The target is a DUF309 domain-containing protein from Bacteriovoracales.

Target sequence: MTSKYYYGQFTEEHLKLLKTGISLYNEEKFWECHEEVEDLWLADYGDDARYVYWVVIQVATSLYHYLDDNLNGAEGMIRKAKRKLEICEKKNVETELLYKYLSWEKFKKIIRKIPEKSKIEDYNELYSFKFKNPNHWDKL

Starting binder: MRRRRRRRIARRYERKLRRILRRDRDAFLALYAELTGRDPTGMSDAEVLRQLVDIMFEQFAGSER

Predicted starting complex, target first:
């Protein structure tokens, strides 16, 4: 009744809850983003929409390792994030909210450009990416 | 990853997972089944917890070994 989307899809409530984590990501506070969104993920067990949270957590953790000059860590996490993106698509989790508010098309393209065997420089574009400013997420 | 940092992160996961177990044991077991694809029936809560801590670390915190 409060959303036109079905259970397991990414809804307005998921987006509202994710706002703090996205703000932390855009401030390059990647470990804090990881901790914030992980708590959302734990609270939402059984809901396929939390695969979106999973992607955000693993990308933030990848960038945490990137800043720590830890290629193996960055590569392992981005590999996991790519698998979670495929699951989001396969399970029909994605909604227009992701594209409208989270720059999801650009976000997925940047992640998918990183090759399976990577160099630290391959993460520079992902590091530079920012989501749309959460303060501009008007009423839905 | 440094051994001290790894122990700290693992203890943090253990505390979070114990909180879920206390509040809603069915949710705790459902999380295990979801992440592993295995039925936890017959497993002790301690064994489920130990495996969940390892899984959380692997999925969300650690670099590959």
């Amino acid at each position: 009744m409060t959303s036109k989307y079905y259970y397991g899809q990414f809804t307005e409530e998921h987006l509202k809850l994710l706002k703090t984590g996205i703000s932390l990501y855009n401030e390059e506070k990647f470990w804090e983003c990881h901790e914030e969104v992980e708590d959302l993920w734990l609270a939402d067990y059984g809901d396929d929409a939390r695969y979106v949270y999973w992607v955000v957590i693993q990308v933030a953790t990848s960038l945490y390792h990137y800043l720590d000059d830890n290629l193996n860590g960055a590569e392992g996490m981005i590999r996991k994030a790519k698998r979670k993106l495929e699951i989001c698509e396969k399970k029909n989790v994605e909604t227009e909210l992701l594209y409208k508010y989270l720059s999801w098309e650009k976000f997925k393209k940047i992640i998918r450009k990183i090759p399976e065997k990577s160099k630290i420089e391959d993460y520079n574009e992902l590091y530079s990416f920012k989501f749309k400013n959460p303060n501009h997420w008007d009423k839905l | 990853m440094r051994r001290r940092r790894r122990r700290r992160i693992a203890r943090r996961y253990e505390r979070k997972l114990r909180r879920i177990l206390r509040r809603d044991r069915d949710a705790f077991l459902a999380l295990y089944a979801e992440l592993t694809g295995r039925d936890p029936t017959g497993m002790s809560d301690a064994e489920v917890l130990r495996q969940l801590v390892d899984i959380m670390f692997e999925q969300f915190a650690g670099s590959e070994r």

All structures here were computed, and every verdict on binding is a prediction from the modeled interface, not a measurement.

The first trial made Arg12→Glu/Glu34→Asp/Leu35→Ala/Gln59→Met in the binder. On the target, Arg12 had paired with Glu35, Glu34 with Arg50, and Leu35 had rested against Trp41 and Trp54. Gln59 had hydrogen-bonded to target Trp54, Gln58 and Lys84. The variant scored below the starting design, which remained the parent. Asp34 kept its salt bridge, but Glu12 put a negative charge beside target Glu35, Ala35 fell short of the tryptophans, and Met59 traded side-chain hydrogen bonds for packing. Any of these could have contributed.

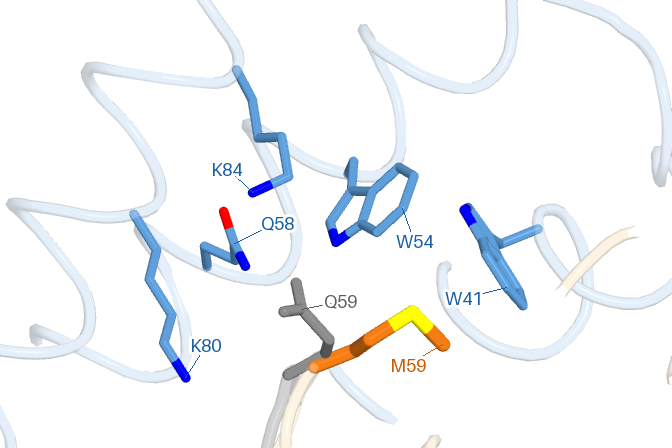
Gln59→Met with target Trp41, Trp54, Gln58, Lys80 and Lys84; in close-ups the old side chain is gray, the new one orange and target residues blue. In every panel, a dashed line is a polar contact in that particular model; the text goes by what most predictions agree on, which may be fewer bonds.

Trial 2 was Leu35→Ile/Glu58→Phe/Phe60→Met. Besides Leu35's tryptophan contacts, this involved Glu58's salt bridge to target Lys80 and Phe60's seat against target Trp41, Trp54 and Ile57. The predicted loss was large. Ile35 packed as leucine had, but Phe58 found no steady partner, Met60 moved toward target Trp31, His34 and Thr61, and binder Gln59 lost several hydrogen bonds. Vacating the aromatic site probably unsettled this end of the third helix.

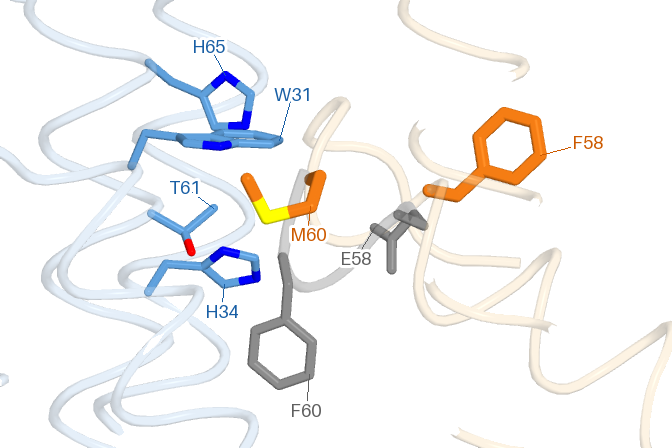
Phe60→Met and Glu58→Phe with target Trp31, His34, Thr61 and His65, the old binder superimposed on the new pose.

Trial 3 changed only Gln59→Lys, at the residue that hydrogen-bonded to target Trp54, Gln58 and Lys84. It was predicted to improve binding and became the parent. Lys59 still lay against Trp54 and kept the backbone hydrogen bond to Gln58, but lost the others. The contacts do not account for the gain.

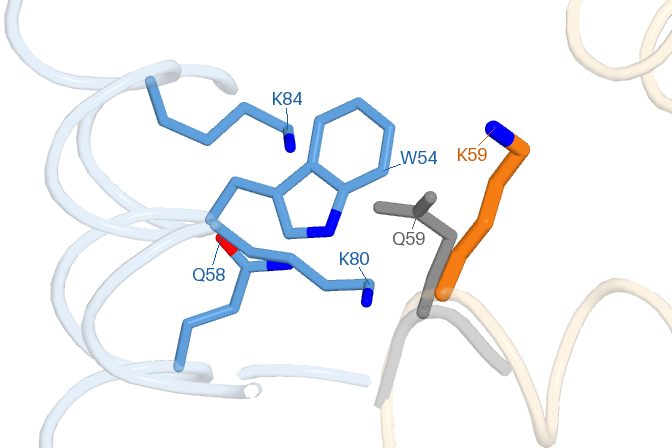
Gln59→Lys with target Trp54, Gln58, Lys80 and Lys84.

Next came Leu31→Val/Phe60→Trp/Ala61→Phe. Leu31 had touched target Trp41, Phe60 had nestled among target Glu38, Trp41, Trp54 and Ile57, and Ala61's backbone had bonded to target His65. This trial scored far below the parent, and the binder could not be placed reliably. Two enlarged neighbors may have overfilled the site, although the shorter residue 31 could also have mattered.

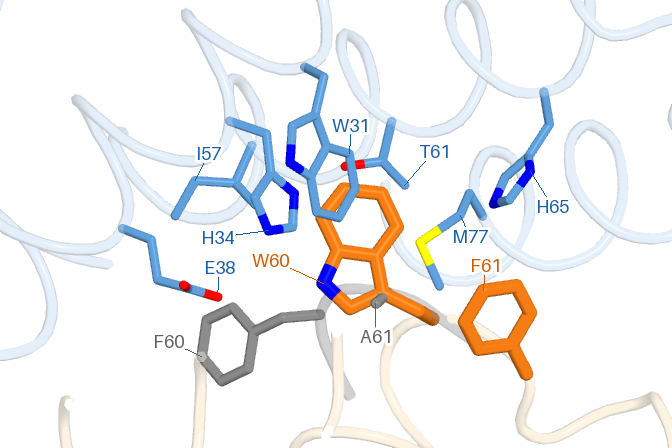
Phe60→Trp and Ala61→Phe overlaid on the parent's pose, with target Trp31, His34, Glu38, Ile57, Thr61, His65 and Met77.

Trial 5 combined Arg2→Ser/Leu31→Val/Glu34→His/Phe60→Met. Arg2 had only grazed target Asn70, whereas the other three had engaged target Trp41, Arg50 and the aromatic site, respectively. The set was predicted to destabilize the complex severely, and no dependable pose emerged. Removing an acid and a ring while shortening a leucine plausibly weakened several anchors at once.

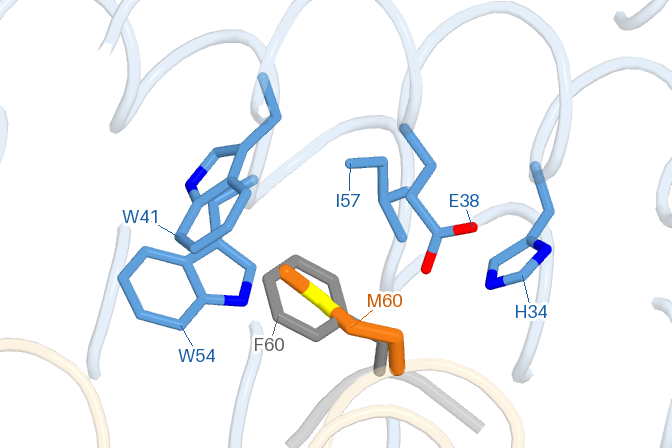
Phe60→Met with target His34, Glu38, Trp41, Trp54 and Ile57.

In trial 6, Arg5→Val/Arg12→Met/Ala27→Gly/Glu58→Leu replaced two arginines paired with target Asp68 and Glu35, an alanine against target Tyr45, and a glutamate just brushing target Met77 and Lys80. The result was a large predicted loss. Val5 leaned on target Tyr64, Met12 on Trp31 and Glu35, and Leu58 made a backbone hydrogen bond to Lys80, while Gly27 lost steady contact. The new packing apparently did not compensate, and glycine may also have loosened the second helix.

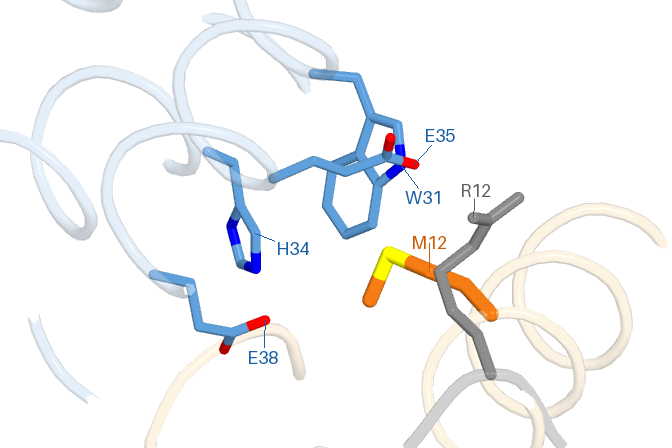
Arg12→Met with target Trp31, His34, Glu35 and Glu38.

Trial 7 made Arg2→Glu/Ile20→Val/Phe60→Tyr, altering the marginal contact with target Asn70, the packing against target Leu42, and the ring in the aromatic site. It was predicted to impair binding sharply, and its placement was uncertain. Tyrosine adds only a hydroxyl, but that can be costly in a snug, nonpolar space. The other two substitutions could not be excluded as causes.

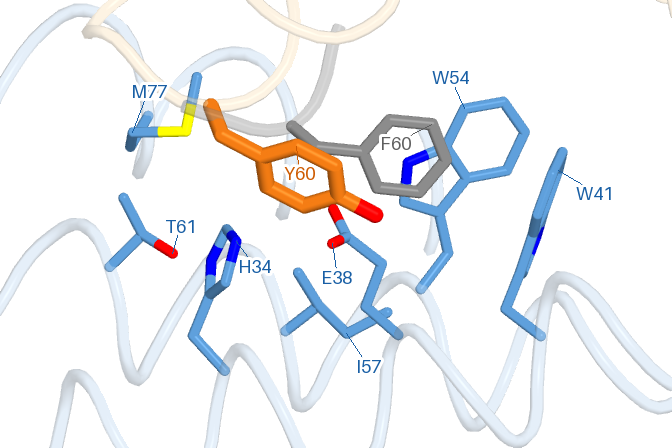
Phe60→Tyr overlaid on the parent's pose, with target His34, Glu38, Trp41, Trp54, Ile57, Thr61 and Met77.

Trial 8 was Tyr13→Trp/Arg19→Ser/Leu35→Met/Arg65→Ser. Tyr13 had hydrogen-bonded to target His34 and Glu38, and Leu35 had touched target Trp41, while the arginines made little or no contact. The variant scored below the parent. Trp13 kept the Glu38 bond and reached target Leu42 but lost His34, and Met35 touched both Trp41 and Trp54. Contacts shifted in both directions, leaving no clear cause.

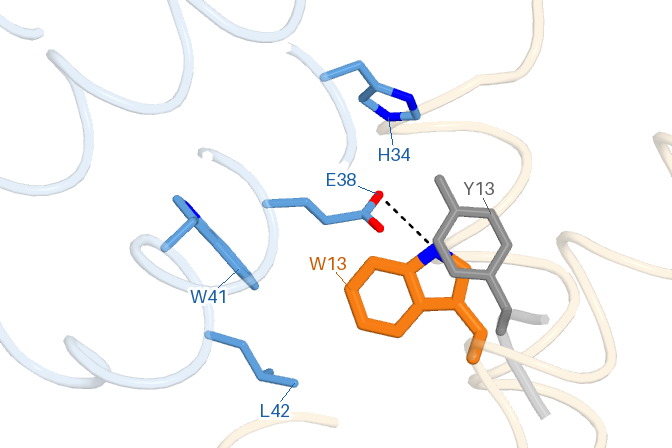
Tyr13→Trp with target His34, Glu38, Trp41 and Leu42.

Leu31→Tyr/Phe60→Tyr/Ser63→His followed in trial 9. Leu31 and Phe60 had both met target Trp41, and Ser63 had skimmed target His65, Asn70 and Gly73. Predicted binding fell steeply, with no trustworthy pose to inspect. This second loss involving Tyr60 strengthened the suspicion that its hydroxyl fit poorly, though all three residues had grown.

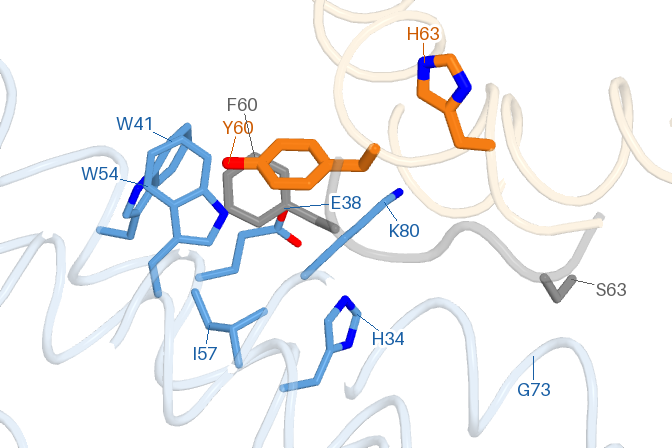
Phe60→Tyr and Ser63→His with target His34, Glu38, Trp41, Trp54, Ile57, Gly73 and Lys80.

Trial 10 introduced Asp39→Ser/Met56→Tyr/Lys59→Glu. Binder Asp39 had no steady partner, Met56 had lain against target Glu38 and Leu42, and Lys59 against target Trp54. The trio was predicted to stabilize the complex and was carried forward. Glu59 hydrogen-bonded to target Trp54 and Gln58 and formed salt bridges with Lys80 and Lys84. Tyr56 hydrogen-bonded to target Glu38, which binder Tyr13 released, and Ser39 stayed out of contact. An acid facing two lysines is an attractive explanation, but it was not tested alone.

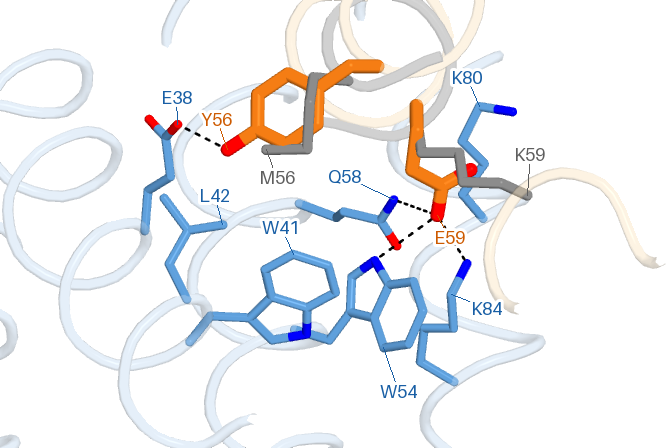
Lys59→Glu and Met56→Tyr with target Glu38, Trp41, Leu42, Trp54, Gln58, Lys80 and Lys84.

Trial 11 applied Arg12→Val/Glu34→Gln/Tyr56→Ser/Glu59→Ile to the new parent. On the target, these residues had bonded to Glu35, Arg50, Glu38 and the Lys80 and Lys84 pair, respectively. It scored far below the parent and gave no convincing bound arrangement. Stripping three charges and a tyrosine probably removed too much polar complementarity.

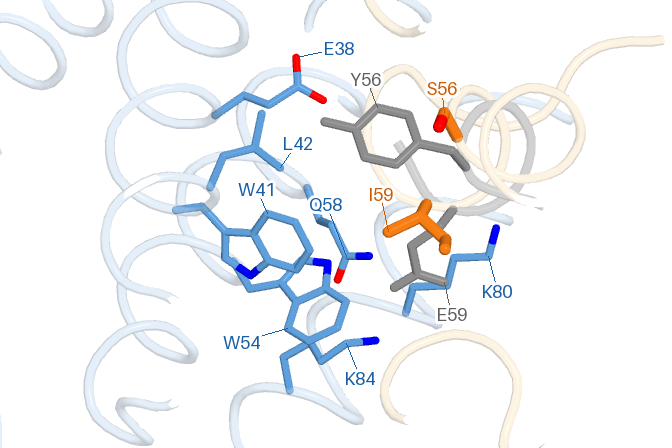
Glu59→Ile and Tyr56→Ser with target Glu38, Trp41, Leu42, Trp54, Gln58, Lys80 and Lys84.

In trial 12, Ile20→Val/Glu34→Trp/Tyr56→Lys replaced residues touching target Leu42, Arg50 and Trp54, and Glu38, in that order. It was predicted to impair binding greatly. Trp34 spread across target Tyr5, Trp41, Arg50, Tyr51 and Trp54, and Lys56 paired with target Glu38. However, the Arg50 salt bridge was gone, Val20 hardly reached Leu42, and binder Glu59 lost its bond to Trp54. Broader packing seemingly did not make up for those losses.

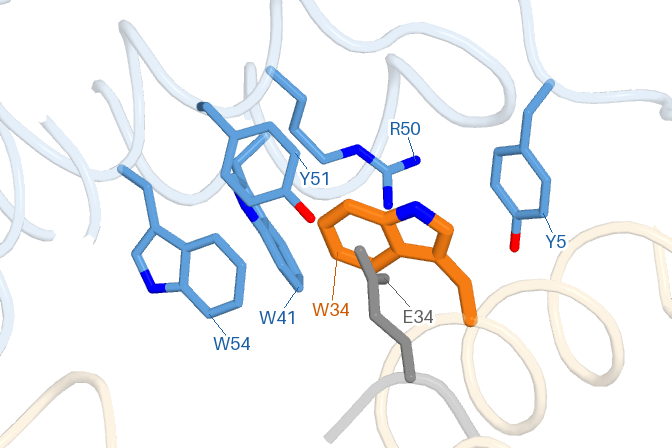
Glu34→Trp with target Tyr5, Trp41, Arg50, Tyr51 and Trp54.

Trial 13 was Ile9→Val/Tyr56→Met/Glu58→Asp/Glu59→Gln. Ile9 had rested on target Trp31, Tyr56 had bonded to target Glu38, and both glutamates had paired with target Lys80, with Glu59 also reaching Lys84. This brought a predicted loss. Val9 and Asp58 preserved their contacts, while Met56 lost Glu38 and Gln59 kept hydrogen bonds without the salt bridges. That supported the value of Tyr56 and Glu59 without separating them.

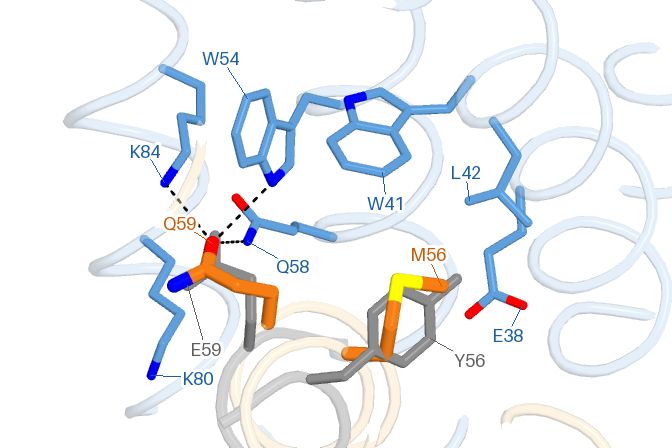
Glu59→Gln and Tyr56→Met with target Glu38, Trp41, Leu42, Trp54, Gln58, Lys80 and Lys84.

Trial 14 made Asp26→Val/Ala30→Lys/Glu58→Trp. Of the old residues, only Glu58 had a steady partner, target Lys80. Predicted binding was essentially unchanged, so the parent stayed. Trp58 lay along Lys80 and made a backbone hydrogen bond to it, Lys30 reached target Tyr45, and Val26 remained free. The added packing may have offset the salt bridges to Lys80 lost from both positions 58 and 59.

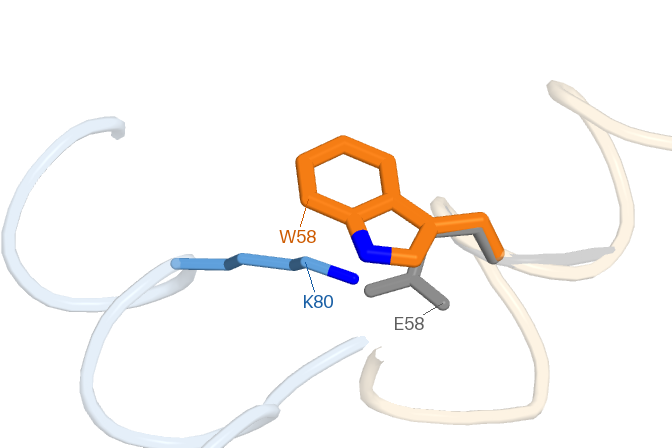
Glu58→Trp with target Lys80.

Trial 15 was the single substitution Glu59→Phe, at the residue linking target Trp54, Gln58, Lys80 and Lys84. It was predicted to destabilize the complex drastically, and the pose became unreliable. A rigid, nonpolar ring probably suited this polar spot poorly, whereas the flexible, polar-tipped glutamine, lysine and glutamate had all been accommodated.

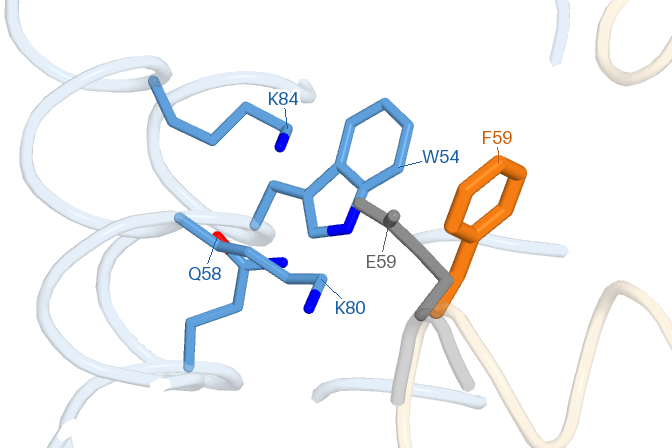
Glu59→Phe with target Trp54, Gln58, Lys80 and Lys84.

Trial 16 combined Arg5→Glu/Ile20→Phe/Ala30→Gly/Ile55→Ala. Arg5 had engaged target Tyr64 and Asp68, Ile20 had touched target Leu42, and the other two had no steady contacts. The variant scored above the parent and replaced it. Phe20 spanned target Leu42 and Tyr45, and binder Leu31 gained packing and a backbone hydrogen bond with Tyr45. Glu5 kept the Tyr64 hydrogen bond but gave up Asp68, Gly30 grazed Tyr45, and Ala55 made no steady contact. Better coverage of Tyr45 may explain the gain, though no substitution was isolated.

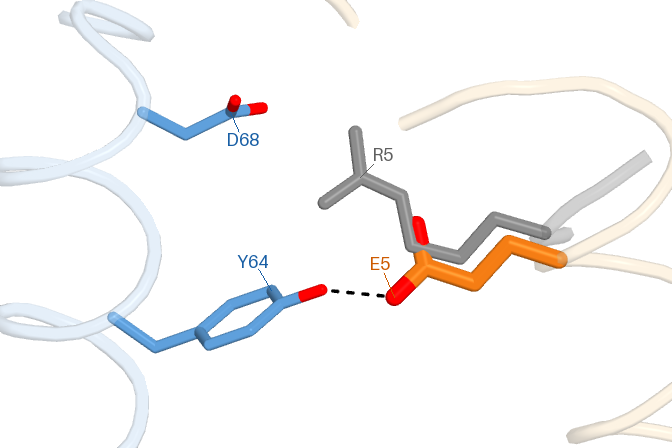
Arg5→Glu with target Tyr64 and Asp68.

Trial 17 changed Arg12→Asn, at the arginine paired with target Glu35. It scored about level with the parent, which was kept. Asn12 scarcely touched Glu35, suggesting that this salt bridge contributed little.

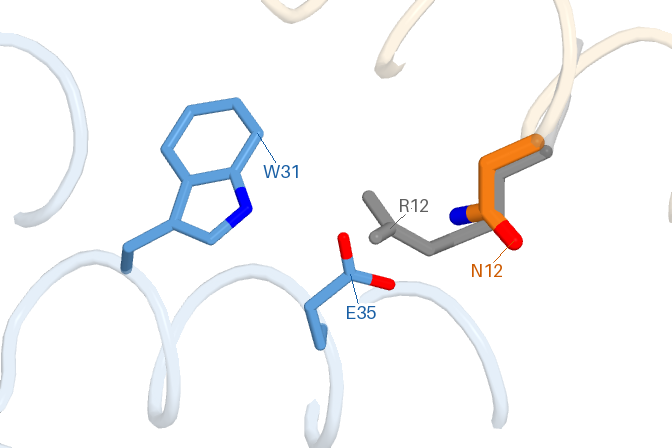
Arg12→Asn with target Trp31 and Glu35.

The best design came from trial 16. It carried Arg5→Glu/Ile20→Phe/Ala30→Gly/Asp39→Ser/Ile55→Ala/Met56→Tyr/Gln59→Glu and scored far above the start, with a confidently modeled interface.

Final binder: MRRRERRRIARRYERKLRRFLRRDRDAFLGLYAELTGRSPTGMSDAEVLRQLVDAYFEEFAGSER

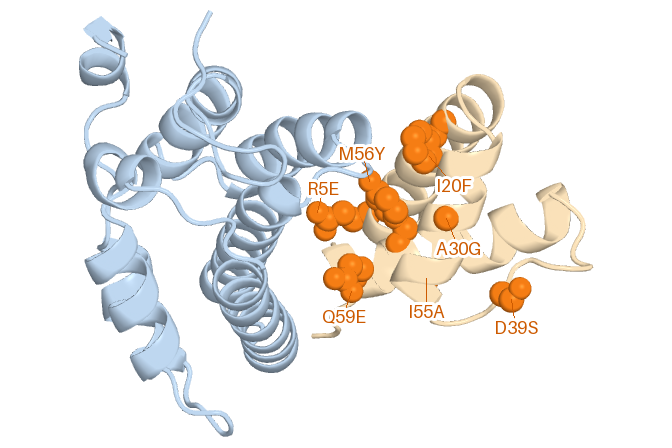
The final complex, with the target pale blue, the binder pale orange and side chains that differ from the start as orange spheres.

The predictions favor a binder that covers the target's Trp41 and Trp54 with Phe60 at the center and leucines at 31 and 35 alongside. Every trial replacing Phe60, whether with methionine, tyrosine or tryptophan, brought a large predicted loss, though always alongside other substitutions. Position 59 favors a flexible polar side chain, with glutamate facing target Lys80 and Lys84 in the best design.

Around that core, the favored combination has Tyr56 bonding to target Glu38, Tyr13 to target His34, an acid at 34 facing target Arg50, and Phe20 over target Leu42 and Tyr45. The salt bridges from binder positions 5, 12 and 58 appear replaceable. The predictions argue most directly against phenylalanine at 59 and, less certainly, against shrinking residues 20, 31 or 35, placing an acid beside target Glu35, or trading several polar anchors for nonpolar packing at once.